# Shaping a nanobody against a bacterial DUF1398 protein

The nanobody covers a largely helical surface of its target, a bacterial DUF1398 domain-containing protein. Helices near the N-terminus present a mix of hydrophobic and polar side chains, while a separate loop and the C-terminal residue extend the site.

Target sequence: MISKNIQRAMLKANHVGAESKGFPYLAECLRQEGIVKNIWHLPSGDSFYFSETGSLVNPGNPLIGRVGPCPDFDQIALVQNIRANQAGKISFSEFLASLWKAGIIRYEVDFTTRQMSYFGAFDQVYQESYPSVAIDVSSTESF

Starting nanobody (VHH): QVQLQESGGGLVQAGGSLRLSCAASGNTSRIFAIGWYRQAPGKEREFVAAIFSFGFKIYADSVKGRFTISRDNAKNTVYLQMNSLKPEDTAVYYCASSGKKYWGQGTQVTVSS

Co-folded model of the target and the binder:
Amino acid sequence: MISKNIQRAMLKANHVGAESKGFPYLAECLRQEGIVKNIWHLPSGDSFYFSETGSLVNPGNPLIGRVGPCPDFDQIALVQNIRANQAGKISFSEFLASLWKAGIIRYEVDFTTRQMSYFGAFDQVYQESYPSVAIDVSSTESF
Amino acid sequence: QVQLQESGGGLVQAGGSLRLSCAASGNTSRIFAIGWYRQAPGKEREFVAAIFSFGFKIYADSVKGRFTISRDNAKNTVYLQMNSLKPEDTAVYYCASSGKKYWGQGTQVTVSS
Repeated sequence: MISKNIQRAMLKANHVGAESKGFPYLAECLRQEGIVKNIWHLPSGDSFYFSETGSLVNPGNPLIGRVGPCPDFDQIALVQNIRANQAGKISFSEFLASLWKAGIIRYEVDFTTRQMSYFGAFDQVYQESYPSVAIDVSSTESF
Repeated sequence: QVQLQESGGGLVQAGGSLRLSCAASGNTSRIFAIGWYRQAPGKEREFVAAIFSFGFKIYADSVKGRFTISRDNAKNTVYLQMNSLKPEDTAVYYCASSGKKYWGQGTQVTVSS
């Protein structure tokens, strides 16, 4: 079942220190467990995980505050927020809120190509890749 | 750099419910996961449940369907809702950050028959 694959990936990520090593290590753990894509929808915060054997939805918590219409797409703010998140300067929930404020309605991670794609409401898109990494632990352990 | 404080423990009848809270403070932006562990007298500490920064959740088999972990990001607080409690759930419950780097001091849960 895809939920067990995700659980194994998260345990592996915890074991290899993805918290301090960064997103590429979490992403490689997910890929090794057969996850091919992850999608995030804003402002709902719902996420989807996909594998060859099916998909899983993880319901999100709606973004806090008085959410009006989608803000204008702001690529400069988007990139600044991506770098702040990569540097550990903002939490993941703060990152999601910052994406919405920059006009992002969806982002996708393709674990096969290592590409992240950020989408605005009117066909705007920003894409960047993350580096490949080696995971030198093959077993999963308890959390 | 990170402080964790549990609360919400107490005495409850079998079949009852409790909600534990784990309040996080300090430099919490990098926390990958918060987990709950429990230790009964004379037993090893065991994993109960965890929630990841991405919202994904893991449960020990012994608590699946009875316990629910959740997070309030505005309060930096993780909750463990414990339903259908059994005497074997009696333990000191601890919350911990990912990698077991930071621990709370624990809160006692006692389930009487």

All structures and effects on binding described here are computed predictions, not laboratory measurements. Residues are numbered sequentially along each chain, not by an antibody scheme. Each variant is built on the template, the best design so far, and compared with it.

## CDR1 and CDR2 around the target loop

The first variant is p.Ser29Tyr, at a CDR1 serine that rests against target Ile90. It ranks lower than the template. The tyrosine still meets only Ile90, while binder Tyr37 loses its hydrogen bond to the backbone of target Phe143, so the ring may shift the nanobody without gaining a partner.

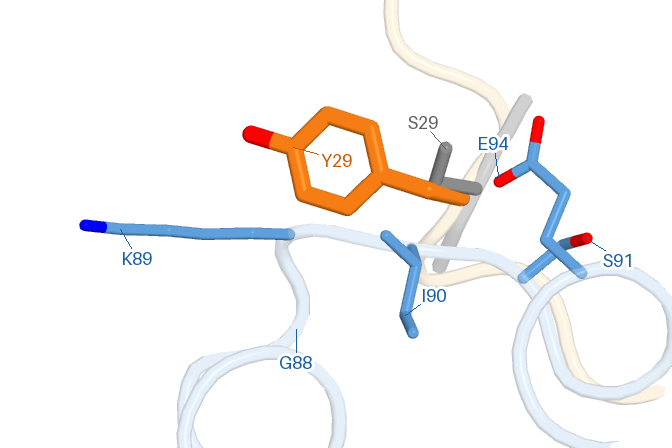
The p.Ser29Tyr site, with the old side chain gray, the new one orange and target residues, including Lys89, Ile90 and Ser91, blue. These views use one predicted model apiece and draw its polar contacts as dashes; the text goes by what most predictions agree on, which may be fewer bonds.

In CDR2, p.Ser53Trp replaces a serine that only grazes target Phe92. The modelled interaction gets weaker. Tryptophan reaches target Glu19, Leu26 and Phe92, and other binder residues gain contacts too, so the contacts alone do not explain the decline.

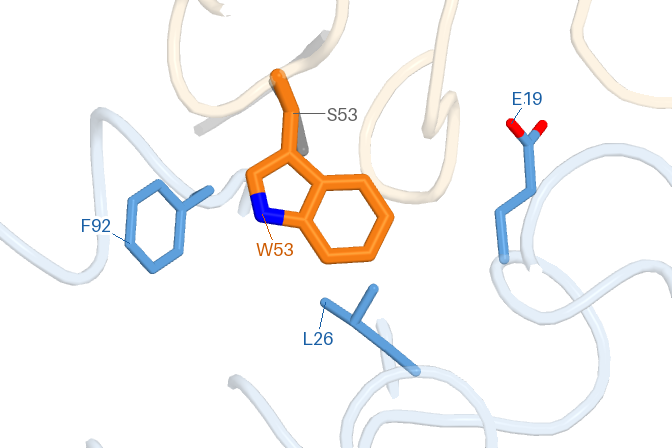
The p.Ser53Trp site with target Glu19, Leu26 and Phe92.

Binder Arg30 hydrogen-bonds to the backbone of target Ala87 and lies against Gly88. With p.Arg30Leu, the design comes out behind in the prediction. The leucine cannot be placed reliably, but its side chain has no hydrogen-bond donor, a plausible reason for the loss.

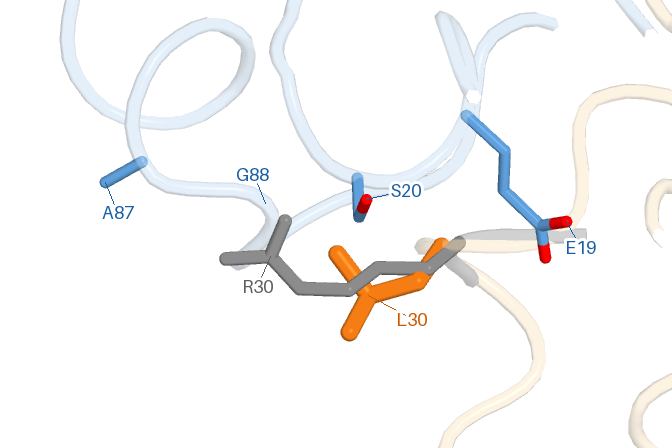
The p.Arg30Leu site with target Glu19, Ser20, Ala87 and Gly88.

The substitution p.Ser53Asn puts an amide where serine skims target Phe92. The ranking is essentially unchanged. Asparagine makes fuller contact with Phe92 to no evident benefit, and the starting design remains the template.

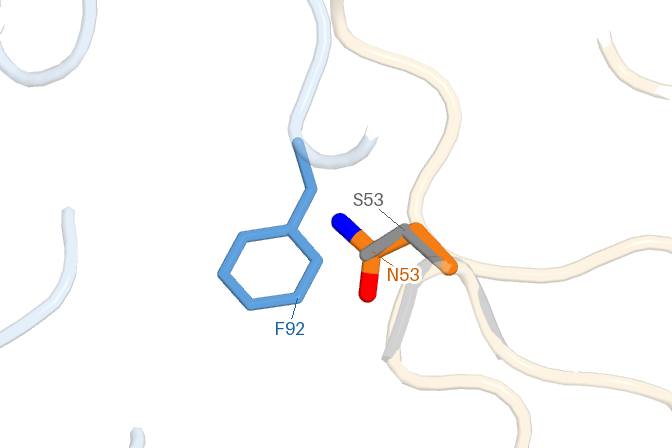
The p.Ser53Asn site beside target Phe92.

## CDR3 and CDR1 near target Asn14, Glu19 and Ile90

In CDR3, p.Ser98Tyr replaces a serine that hydrogen-bonds to target Glu19. This variant is a far poorer predicted binder. The tyrosine's placement is uncertain; its ring may be too large to put a hydroxyl where serine does.

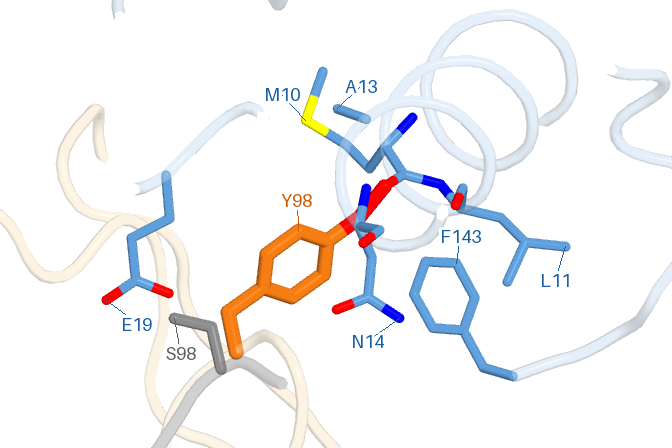
The p.Ser98Tyr site with target residues including Asn14, Glu19 and Phe143.

Nearby, p.Lys100Trp changes a lysine that brushes target Phe143. The variant ranks higher and becomes the template. Tryptophan itself only grazes target Asn14, but binder Ser29 and Arg30 gain hydrogen bonds to the backbones of target Gly88 and Glu19, respectively. Binder Tyr37, Ala50 and Phe52 give up interactions with Phe143, suggesting that the benefit comes indirectly, through how the nanobody sits.

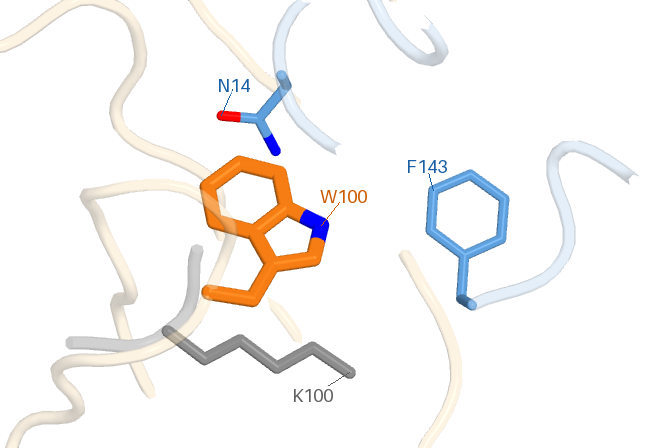
The p.Lys100Trp site with target Asn14 and Phe143.

Binder Ser29 now bonds to the backbone of target Gly88, and Ser98 to target Glu19. With p.Ser29Asn + p.Ser98Asn, the modelled interaction gets stronger, and both substitutions are carried forward. Asn29 hydrogen-bonds to the backbone of target Lys89 and touches Ile90, while Asn98 rests against Glu19. That glutamate loses a hydrogen bond to the backbone of binder Phe32 but gains a salt bridge with binder Lys101. The new polar network may explain the gain, though neither substitution can be credited alone.

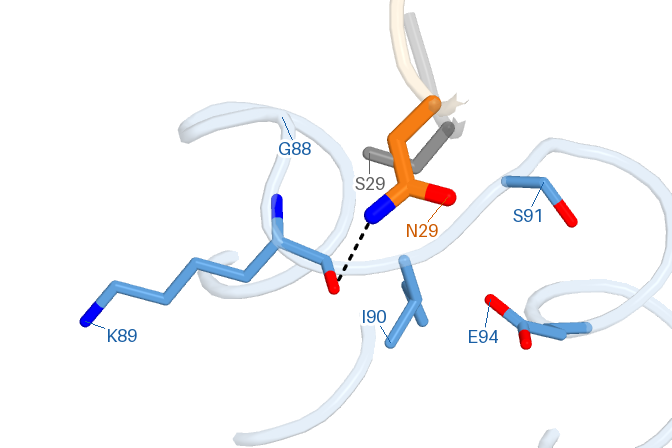
The p.Ser29Asn site with target residues including Gly88, Lys89 and Ile90.

Next, p.Trp100Gly removes a side chain in only marginal contact with target Asn14 and Phe143. The design falls far behind in the prediction. Glycine makes no lasting contact, and target Glu19 loses both its backbone hydrogen bond with binder Arg30 and its salt bridge with Lys101. The tryptophan may therefore support the positions of other residues.

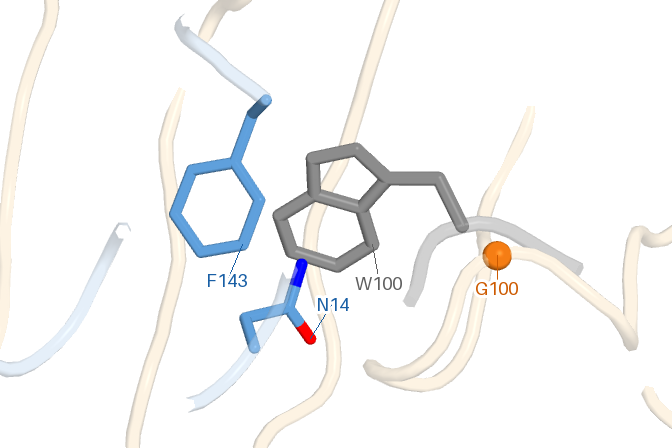
The p.Trp100Gly site with target Asn14 and Phe143.

## The patch around target Met10 and its rim

In CDR2, p.Phe56Ile exchanges a ring lying on target Ile6, Gln7 and Met10 for a branched aliphatic chain. The result is a better predicted binder and the new template. Isoleucine keeps Ile6 and Met10, leaves Gln7 and reaches the strand residues Tyr49 and Asn58. Binder Phe32, Phe52 and Phe54 also gain contacts with target Met10, Asn14 and Phe23, respectively, as though the smaller residue lets these rings settle closer.

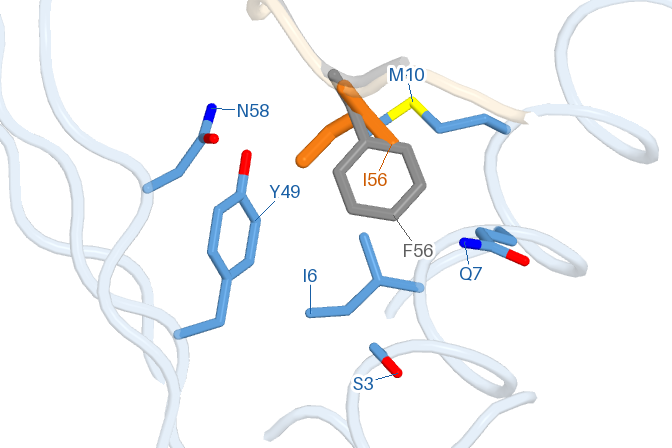
The p.Phe56Ile site with target residues including Ile6, Met10, Tyr49 and Asn58.

The pair p.Phe32Val + p.Asn98Asp alters a CDR1 ring spanning target Met10, Ala13, Asn14, Glu19 and Leu26, along with the amide beside Glu19. It ranks far lower. Valine retains only Glu19, and aspartate brings a negative charge close to that same glutamate. Lost packing and charge repulsion are both plausible causes, which this variant cannot separate.

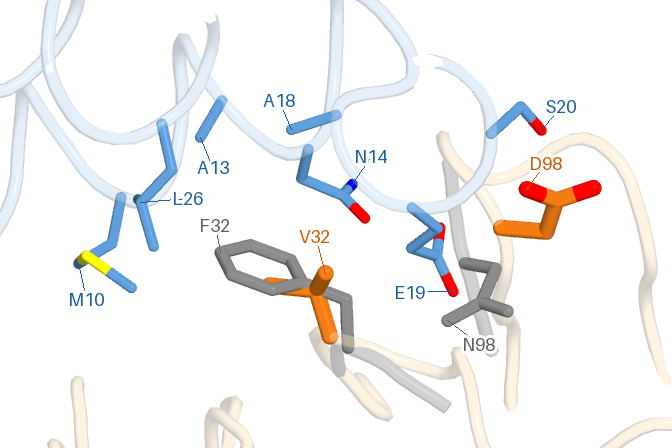
The p.Phe32Val + p.Asn98Asp sites with target residues including Met10, Asn14, Glu19 and Leu26.

With p.Trp100Lys, the original lysine replaces a tryptophan that now leans on target Phe143. The modelled interaction gets much weaker. Lysine finds no stable partner, and binder Phe32, Phe52 and Phe54 lose the contacts they gained alongside Ile56. Again, Trp100 seems to matter beyond what it touches.

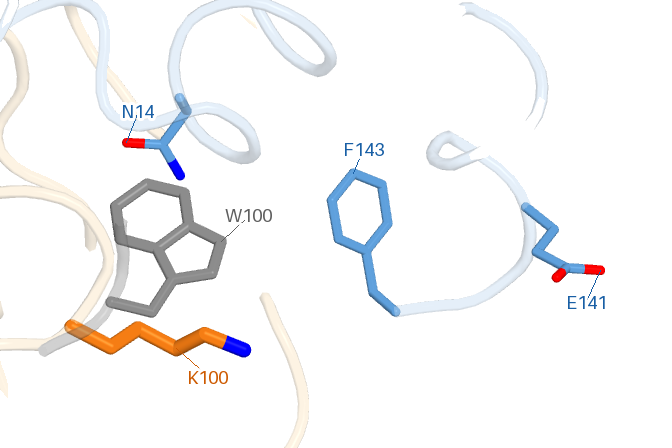
The p.Trp100Lys site with target Asn14, Glu141 and Phe143.

A single substitution, p.Phe32Ser, changes the ring that covers target Met10, Ala13, Asn14, Glu19 and Leu26. It yields a far poorer predicted binder. Serine hydrogen-bonds to Glu19, but the ring's broad packing is gone, and binder Phe54 loses Met10. A polar bond apparently cannot replace that buried surface.

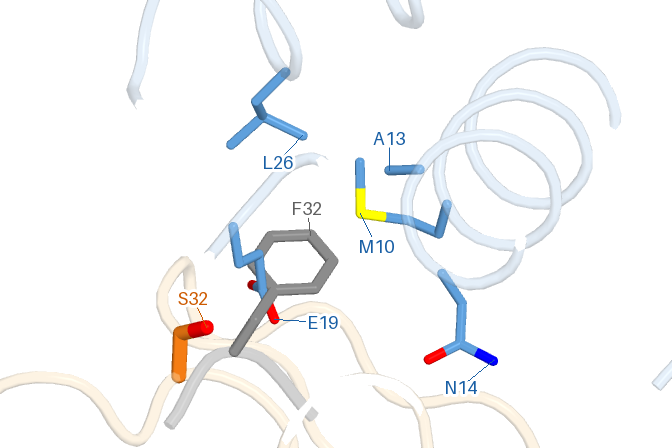
The p.Phe32Ser site with target Met10, Ala13, Asn14, Glu19 and Leu26.

## CDR2 and CDR3 across the target's strands and helices

Binder Phe54 nestles among target Met10, Phe23, Leu26, Trp40 and Phe92, with its backbone bonded to Asn58, while the backbone of binder Gly99 bonds to target Asn14. Changing both, p.Phe54Trp + p.Gly99Leu comes out far behind in the prediction. Tryptophan adds target Leu30, Asn38 and Tyr49, and the Asn58 bond passes to binder Gly55. Leucine keeps the backbone bond and touches target Asn14 and His15, while binder Phe52 loses Asn14. Crowding at either site is possible, but the contacts give no clear explanation.

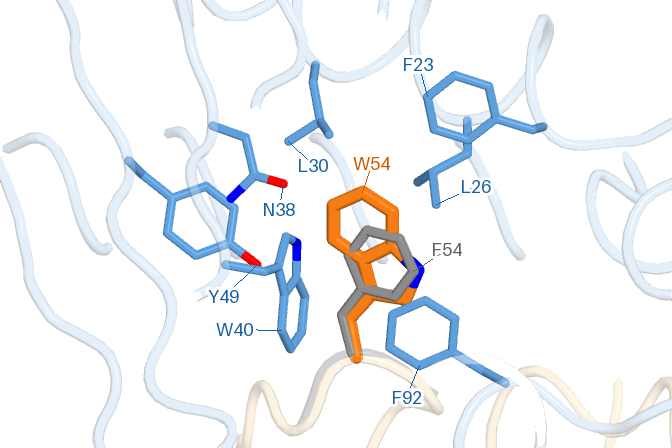
The p.Phe54Trp site with target residues including Phe23, Leu26, Trp40 and Phe92.

The substitution p.Ile56Val trims a carbon from the side chain touching target Ile6, Met10, Tyr49 and Asn58. It ranks about level with the template, which keeps isoleucine. Valine holds only Ile6 and Met10, suggesting that a compact, branched shape matters more here than reaching the strands.

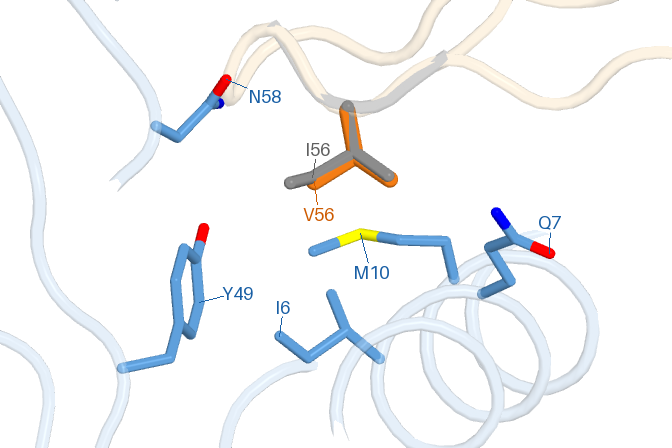
The p.Ile56Val site with target residues including Ile6, Met10, Tyr49 and Asn58.

Binder Phe52 lies along target Met10, Leu11 and Asn14, and p.Phe52Met swaps it for a flexible hydrophobic chain. The modelled interaction becomes much weaker. Methionine keeps Met10 and Leu11 but misses Asn14, so a flat, rigid ring probably fits this helix better.

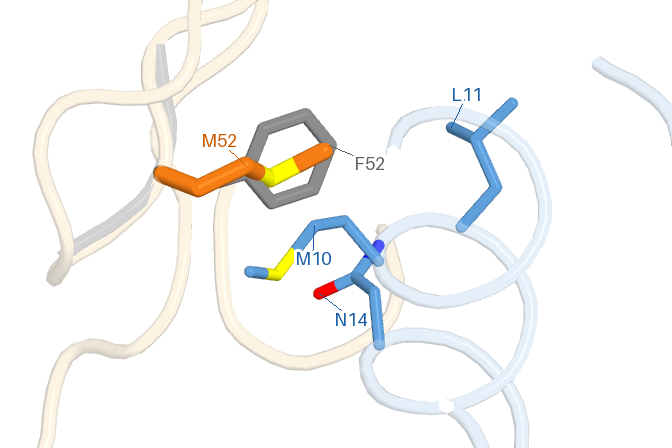
The p.Phe52Met site with target Met10, Leu11 and Asn14.

In CDR3, p.Asn98Thr + p.Trp100Gln replaces residues resting on target Glu19 and Phe143, respectively. This variant ranks far lower. Threonine hydrogen-bonds to Glu19 and touches target Asn14, but glutamine scarcely reaches Phe143, and the salt bridge from binder Lys101 disappears. Losing tryptophan is a likely cause given the other results at position 100, although threonine's share is unknown.

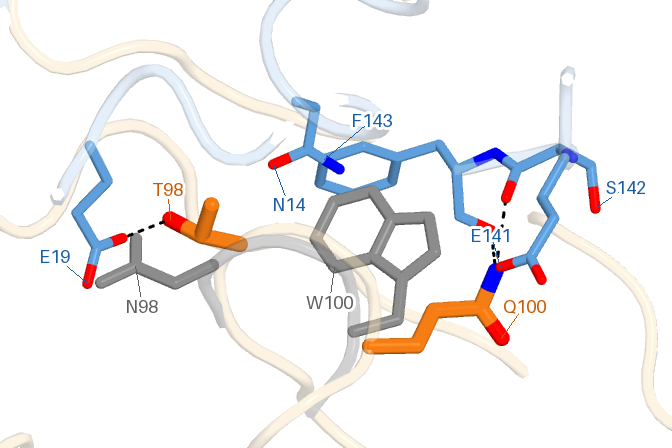
The p.Asn98Thr + p.Trp100Gln sites with target residues including Asn14, Glu19 and Phe143.

## The whole interface

The best design carries p.Ser29Asn + p.Phe56Ile + p.Ser98Asn + p.Lys100Trp. It is a far better predicted binder than the starting nanobody, and its interface is modelled with confidence.

Final sequence: QVQLQESGGGLVQAGGSLRLSCAASGNTNRIFAIGWYRQAPGKEREFVAAIFSFGIKIYADSVKGRFTISRDNAKNTVYLQMNSLKPEDTAVYYCASNGWKYWGQGTQVTVSS

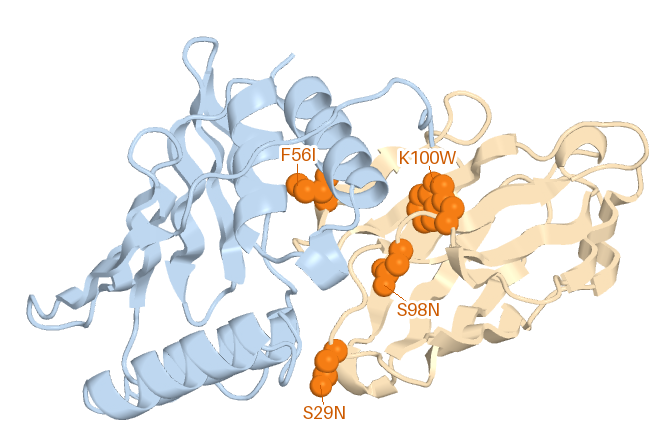
The final complex, with the target pale blue, the binder pale orange and side chains that differ from the start as orange spheres.

The predictions favor a binder that surrounds target Met10 with phenylalanines at positions 32, 52 and 54 and a branched aliphatic residue, isoleucine or valine, at 56. Single substitutions support the rings at 32 and 52, whereas the case for 54 rests on its contacts and a paired change. Tryptophan is strongly preferred at binder position 100, despite its modest direct contact.

Around this core, the predictions favor polar partners for the target's exposed backbone and Glu19: binder Arg30, asparagines at 29 and 98 taken together, and a salt bridge from Lys101, a position never varied. They disfavor large aromatics at 29, 53 and 98, leucine at 30, small residues at 32, methionine at 52, glycine or lysine at 100, and possibly a negative charge beside target Glu19. On this surface, extra contacts alone do not make a better predicted binder.